Side-chain replacements in a minibinder against an acyltransferase

The target is an acyltransferase with this sequence: MRSLNQLIRVQRVLVAIKRAYYTRFWGMDIHPTCVFSLSARFDKTHPKGVHVGAETYIAFDVAILAHDMTRVLQCHTRIGNRCFIGARSIILPGVEIGDGCVIGSGSVVTKSIPAGSIAAGNPATVLRSNIEVGPFGRFTALVDETLRRERDATLQDRTEA

The starting minibinder is: SELQEEYIIFFIEFEQFQWAAEQGRLSLGQFDRRFRVLERQAEDLIRRFEEAGDRRAVRQLRRELRALRRFYRDHRALMLAQ

In silico complex, binder last:
Amino acid sequence: MRSLNQLIRVQRVLVAIKRAYYTRFWGMDIHPTCVFSLSARFDKTHPKGVHVGAETYIAFDVAILAHDMTRVLQCHTRIGNRCFIGARSIILPGVEIGDGCVIGSGSVVTKSIPAGSIAAGNPATVLRSNIEVGPFGRFTALVDETLRRERDATLQDRTEA
Amino acid sequence: SELQEEYIIFFIEFEQFQWAAEQGRLSLGQFDRRFRVLERQAEDLIRRFEEAGDRRAVRQLRRELRALRRFYRDHRALMLAQ
């Protein structure tokens, strides 16, 4: 088996090649620091409507749509900076996802999501607001800290059985 | 409900953990610590859903906990084989 570092390097090269294909051939607006799964699907019917910001991760089998076949509309769909778009999510045409958002796996995002939100479901709803995330939408320490603070406030979480 | 929201947040944390590990963004120590936190969270959620009588959530969480443990074992072996 190849080393973990070699596997990571190969994956990064493949993502860079595919990003160049999407941006140069299809004309999509995808920031150079965006990382995405090779199985993520970006709308080739209206590629100029695809916009993805800096330090955002798009997980496997995510679909980003920028055309509405039902209404024959071409839309601009935007995903901000420092977002995490969970696996198998579908981002509908015309949706704007603000900076620092985390979208749970399997979500169908039908409406725009304010910056700093955790959203999930079909249709996606906002579960948390005003969160802070780092590059690629990483929030595990911050969410854990918030939950622990809430439990500590009850005073009973600190007393063990 | 609040329990269902914590369940959804657990899945997001698990997905981010897998991604960070696969991208080489975690030291071995960080990998071990985050795994233990996630494992404890899953066990706590299972207990709370059992008390609530939600057998579907319990079955799903047990599946996810097994997947988390398999991922941890397999990926840790990759990290050590460097």

Every structure and effect described here comes from a computer prediction of the complex, and none is measured.

Problem: The binder's I12 rests against target V102, G104 and F139, and its R34 lies near the similarly charged target R138. Does I12F/R34P improve predicted binding, or is it a liability?

Solution: It's a serious liability, leaving no reliable placement on the target. Phenylalanine may be too bulky, or proline may disrupt helix 2.

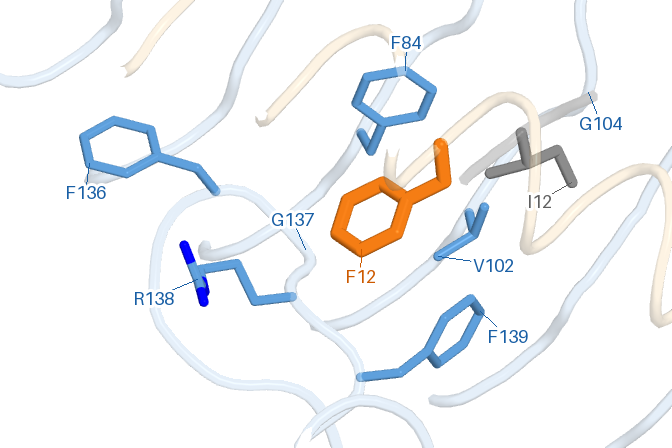
I12F near target V102, G104 and F139, with the old side chain gray, the new one orange and target residues blue. These views use one predicted model apiece and draw its polar contacts as dashes; some don't hold up in repeat predictions, and the text doesn't count them.

Problem: E22, in the binder's first helix, only grazes target I8. How does E22F alter recognition of the target?

Solution: Predicted recognition worsens, so the starting design stays. The ring merely brushes target I8 and Q11, while the binder shifts and its Q16 loses a hydrogen bond to the target's F139 backbone, a plausible cause.

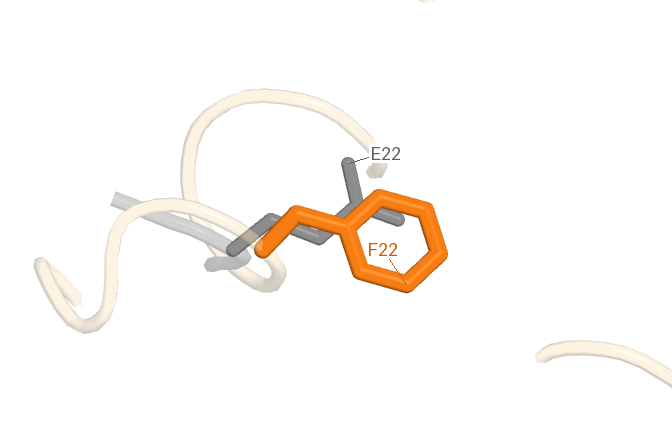
E22F, with no target residue close enough to draw.

Problem: E13, also in helix 1, lightly touches target F139 and V143. Would E13A be expected to raise or lower binding?

Solution: Raise it, most likely, and this candidate becomes the best design so far. Binder A13 and I9 both settle against target F139. A small nonpolar group probably suits that aromatic neighbour better than a charged one.

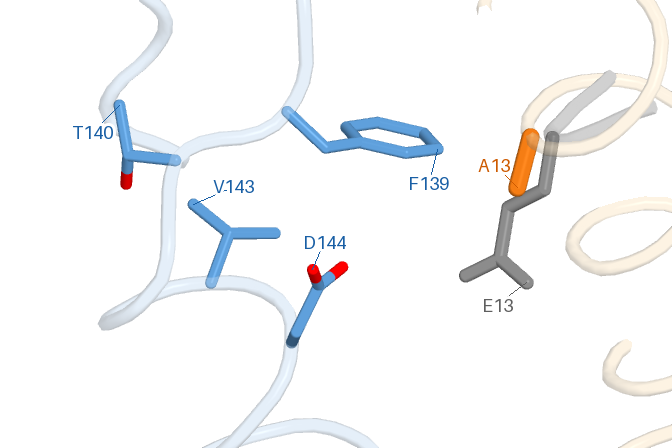
E13A beside target F139, V143 and D144.

Problem: Binder I9, in helix 1, lies against target R128 and F139, while loop residue G24 skims target I8. Is I9W/G24Y something I'd regret ordering?

Solution: Probably; predicted binding gets much worse, and no convincing complex emerges. Tryptophan may not fit where isoleucine does, or the loop may need glycine's flexibility.

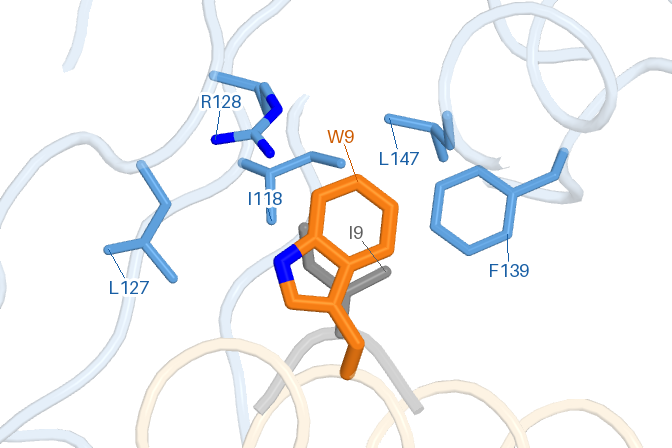
I9W among target I118, R128, F139 and L147.

Problem: A20 in binder helix 1 touches target R138, and D44 in helix 2 forms a salt bridge with target R151. Does A20V/D44Y give the target a stronger partner than the best design so far?

Solution: No, it is predicted to be weaker. Valine keeps the R138 contact, but tyrosine trades the salt bridge for glancing contact with target R149 and E150. Either that trade or the extra bulk at position 20 could be responsible.

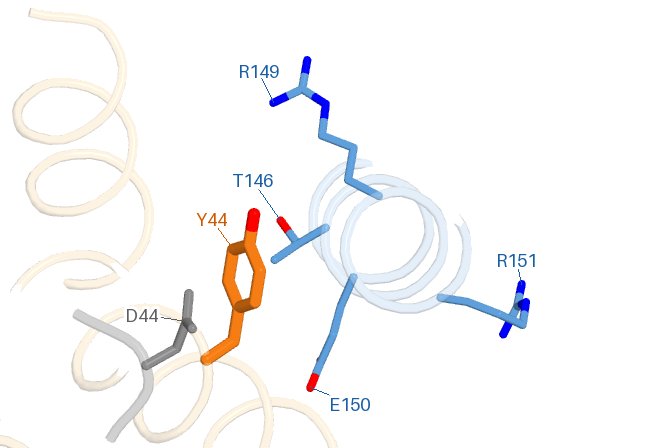
D44Y near target R149, E150 and R151.

Problem: Binder Q23 ends helix 1, hydrogen bonding to target Q11 and, through its backbone, to R12. Its neighbour G24 hardly reaches target I8. How does Q23F/G24F compare with the best design so far in predicted affinity?

Solution: It falls far short. The new rings meet target Q11 and F136 respectively, but the Q11 hydrogen bond disappears, and binder A20 and R25 lose contact with target R138 and F136. Replacing glycine may distort the turn out of the helix.

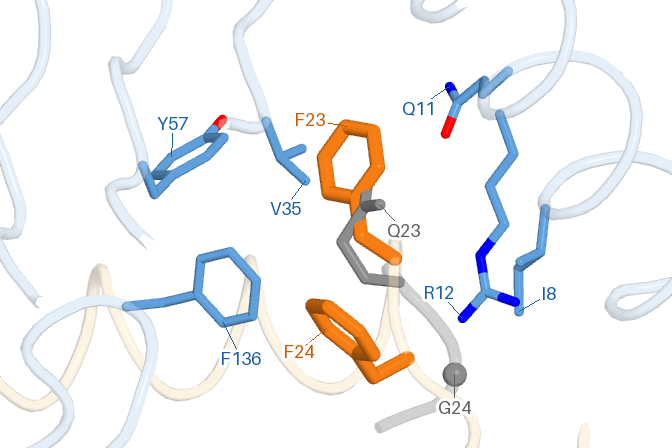
Q23F/G24F with target Q11, R12 and F136.

Problem: Q16, midway along binder helix 1, nestles among target F84, R138 and F139 and hydrogen bonds to the backbone of G137 and F139. Does Q16G improve modelled binding, or is it a liability?

Solution: It's a major liability, with no dependable binding position. Glycine cannot supply those side-chain bonds and also favors helices less, so both effects probably contribute.

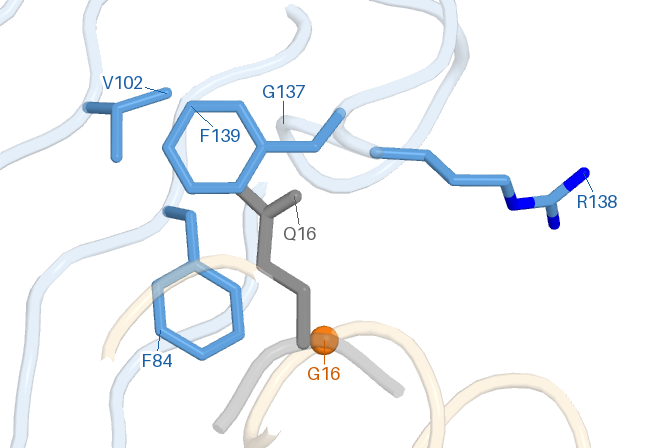
Q16G beside target F84, G137, R138 and F139.

Problem: In helix 1, binder I8 touches target L127, and E15 touches target F84 while hydrogen bonding to S105 and the A87 backbone. The binder's loop residue R25 lies on target F136, near R12. Would I regret ordering I8L/E15W/R25W?

Solution: Probably; computed binding drops sharply. L8 and W25 keep their packing partners, while W15 meets target F60, F84 and A87 but makes neither hydrogen bond. That loss is a likely cause, though the replacements are not tested separately.

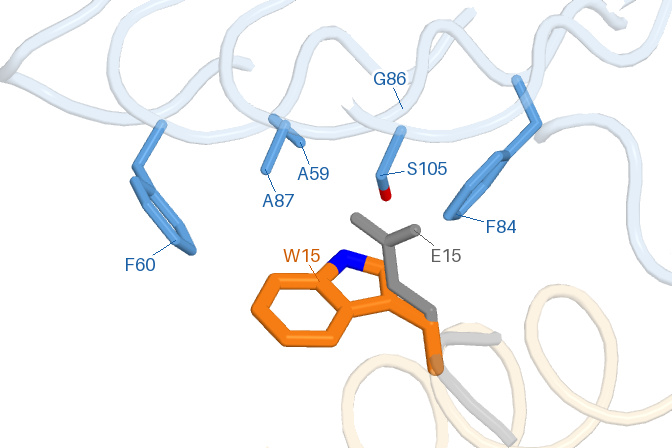
E15W among target F60, F84, A87 and S105.

Problem: Binder E15 bonds to target A87 and S105, A20 touches target R138, and L78 in helix 3 has no lasting contact. How does E15D/A20G/L78Y alter recognition?

Solution: Recognition is predicted to worsen. The shorter D15 keeps only the S105 bond, and G20 scarcely reaches R138. Y78 bonds to the target's L4 backbone, but binder H75 loses contact with L4. The losses seem to outweigh the gains.

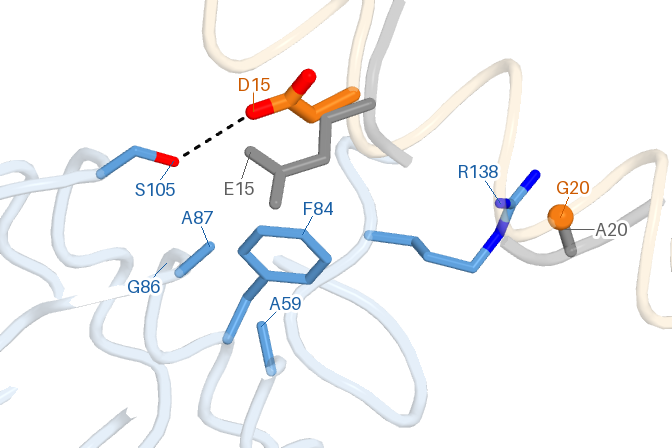
E15D/A20G with target F84, A87, S105 and R138.

Problem: The side chain of binder Q23 hydrogen bonds to target Q11. Would Q23Y be expected to raise or lower binding?

Solution: Neither; binding is likely about unchanged, and Q23 stays. Tyrosine lies against target Q11, R12 and V35 and keeps the backbone bond to R12. The added packing may offset the lost Q11 bond.

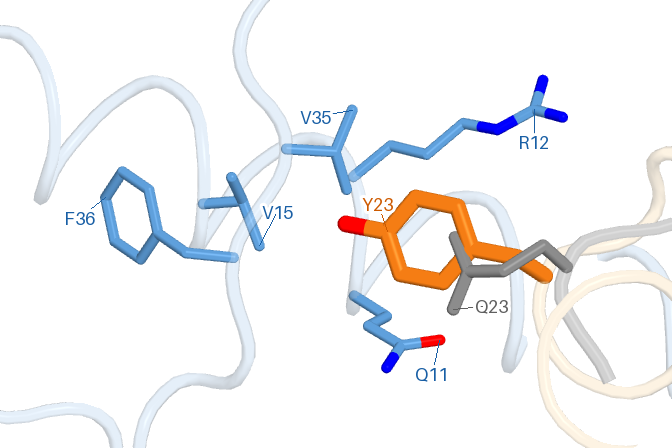
Q23Y near target Q11, R12 and V35.

Problem: Binder E15 bonds to target A87 and S105, Q23 to target Q11 and R12, and the terminal Q82 to target N5 while touching L4. Does E15F/Q23Y/Q82N give the target a stronger partner?

Solution: No, the prediction is a much weaker one. F15 contacts target A59, F60, F84 and A87, but the hydrogen bonds at all three positions vanish. Since Q23Y alone is neutral, suspicion falls on the other two, especially the loss of glutamate.

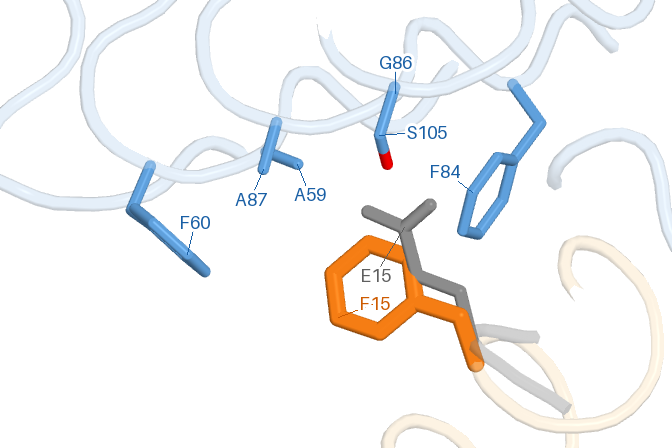
E15F among target A59, F60, F84, A87 and S105.

Problem: In helix 1, binder E5 touches target L127 and pairs with R128, while W19 contacts target V35, Y57, F136 and R138. Binder R25 sits on target F136, near the positive R12. How does E5A/W19F/R25M compare in predicted affinity?

Solution: It outperforms the best design so far and is carried forward. F19 fits against target Y57, F84 and F136, M25 keeps the F136 contact, and binder E2 takes over the R128 salt bridge. Less charge repulsion and a better aromatic fit may both help, but no single replacement can be credited.

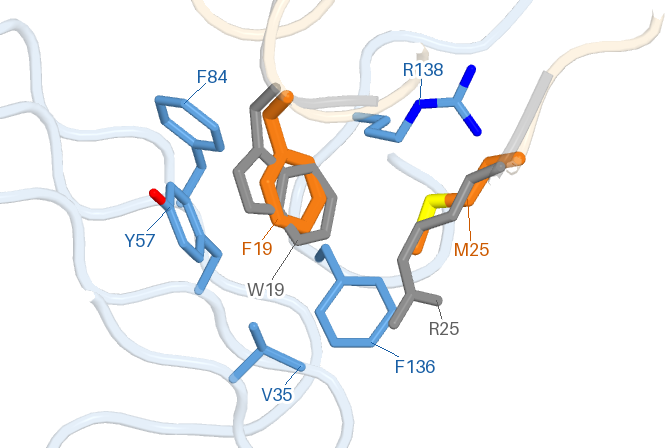
W19F/R25M with target Y57, F84 and F136.

Problem: Binder E22 grazes target I8, and H75 in helix 3 leans on target L4. Does E22L/H75Y improve predicted binding, or is it a liability?

Solution: Neither; it's about neutral and is not kept. Both new side chains make much the same contacts as the old. Binder D44 loses its salt bridge to target R151, suggesting that this pairing is dispensable.

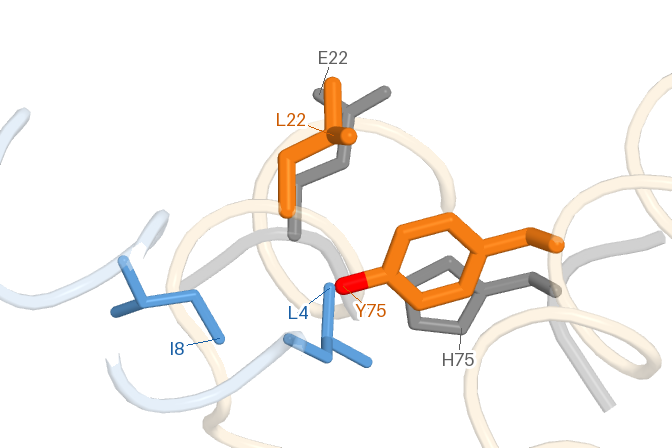
E22L/H75Y with target L4 and I8.

Problem: Near the binder's two ends, E2 pairs with target R128 and Q82 touches target L4. Is E2W/Q82H an order I'd regret?

Solution: Probably; modelled binding gets worse. W2 rests on R128 without a salt bridge, and H82 only brushes target M1 and S3. Helix 2 also loses its contacts with target R151. Giving up a complementary charge may be part of the cost.

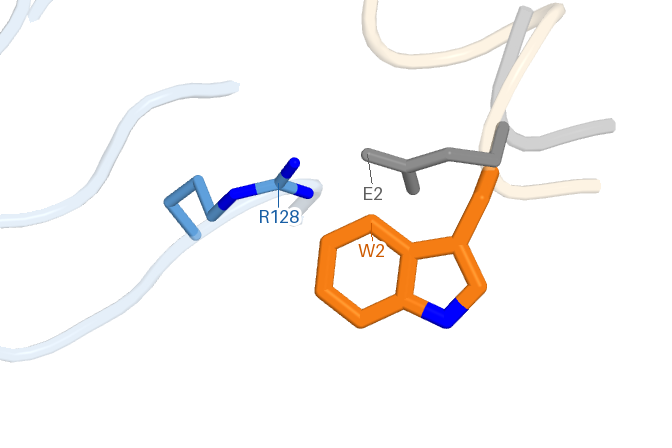
E2W beside target R128.

Problem: Neither Y7 in binder helix 1 nor Q60 in helix 3 consistently touches the target. How does Y7K/Q60E alter recognition?

Solution: Predicted recognition improves, and both replacements are kept. Neither new residue makes a lasting target contact, so the contacts don't explain the gain.

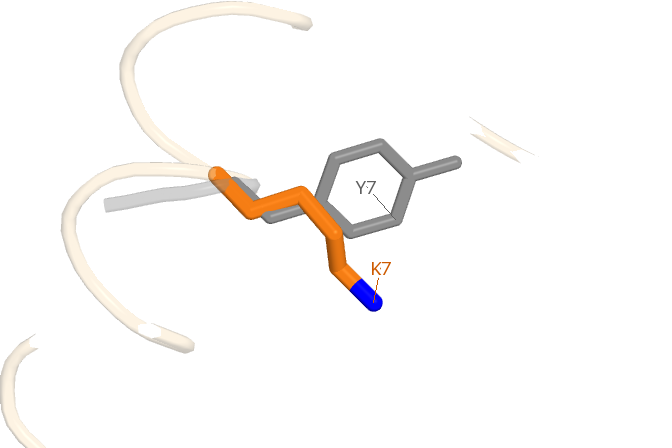
Y7K, with no target residue near enough to draw.

Problem: Along helix 1, binder A13 touches target F139, A20 touches target R138, and E22 skims target I8. Would A13V/A20T/E22P be expected to raise or lower binding?

Solution: Lower it, most likely by a lot. V13 still meets F139, but the binder shifts, its I9 and I12 lose that residue, and T20 hardly reaches R138. Proline and two beta-branched residues, all less suited to helices, may deform helix 1.

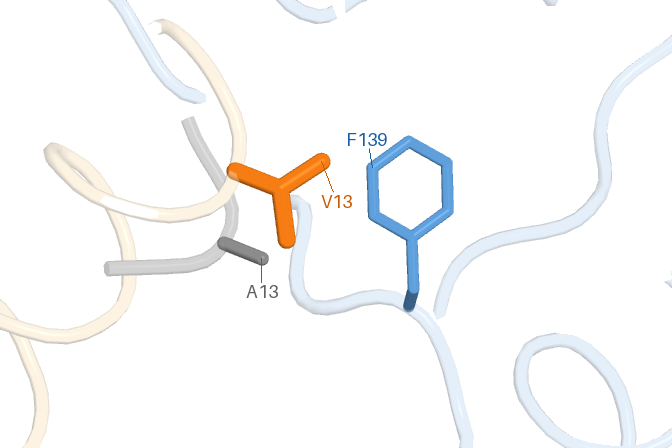
A13V beside target F139.

The best design overall carries E5A/Y7K/E13A/W19F/R25M/Q60E. It has a confidently modelled interface and is predicted to bind far better than the start: SELQAEKIIFFIAFEQFQFAAEQGMLSLGQFDRRFRVLERQAEDLIRRFEEAGDRRAVRELRRELRALRRFYRDHRALMLAQ

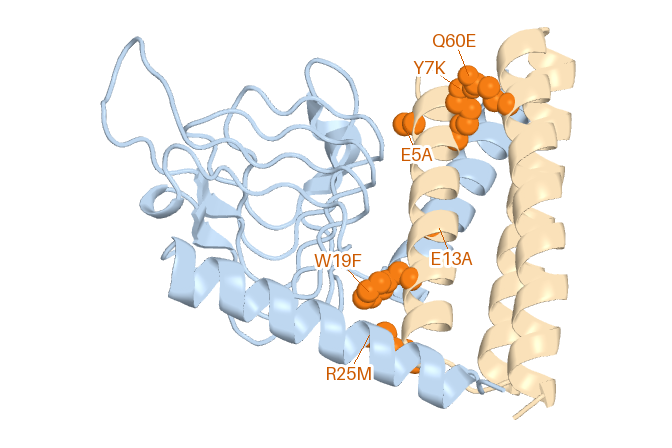
The final complex, with the target pale blue, the binder pale orange and side chains that differ from the start as orange spheres.

Against this target, the predictions favor an interface carried by helix 1. Binder I8, I9 and I12 supply medium-sized nonpolar side chains for the surface around target L127, V102 and F139. Small alanines suit positions 13 and 20, while F19 and the uncharged M25 meet the aromatic patch around target F136. E15 and Q16 appear to be the polar anchors, with the reach to hydrogen bond to the target's backbone.

Around the edges, binder E2, R34 and D44 pair with target R128, D144 and R151, and H75, M79 and Q82 gather around target L4. Positions 23 and 75 tolerate tyrosine. The predictions favor keeping Q16 and, on the less certain evidence of combined replacements, avoiding prolines in the helices, large rings at positions 9, 12 and 24, and any trade of E15's hydrogen bonds for aromatic bulk.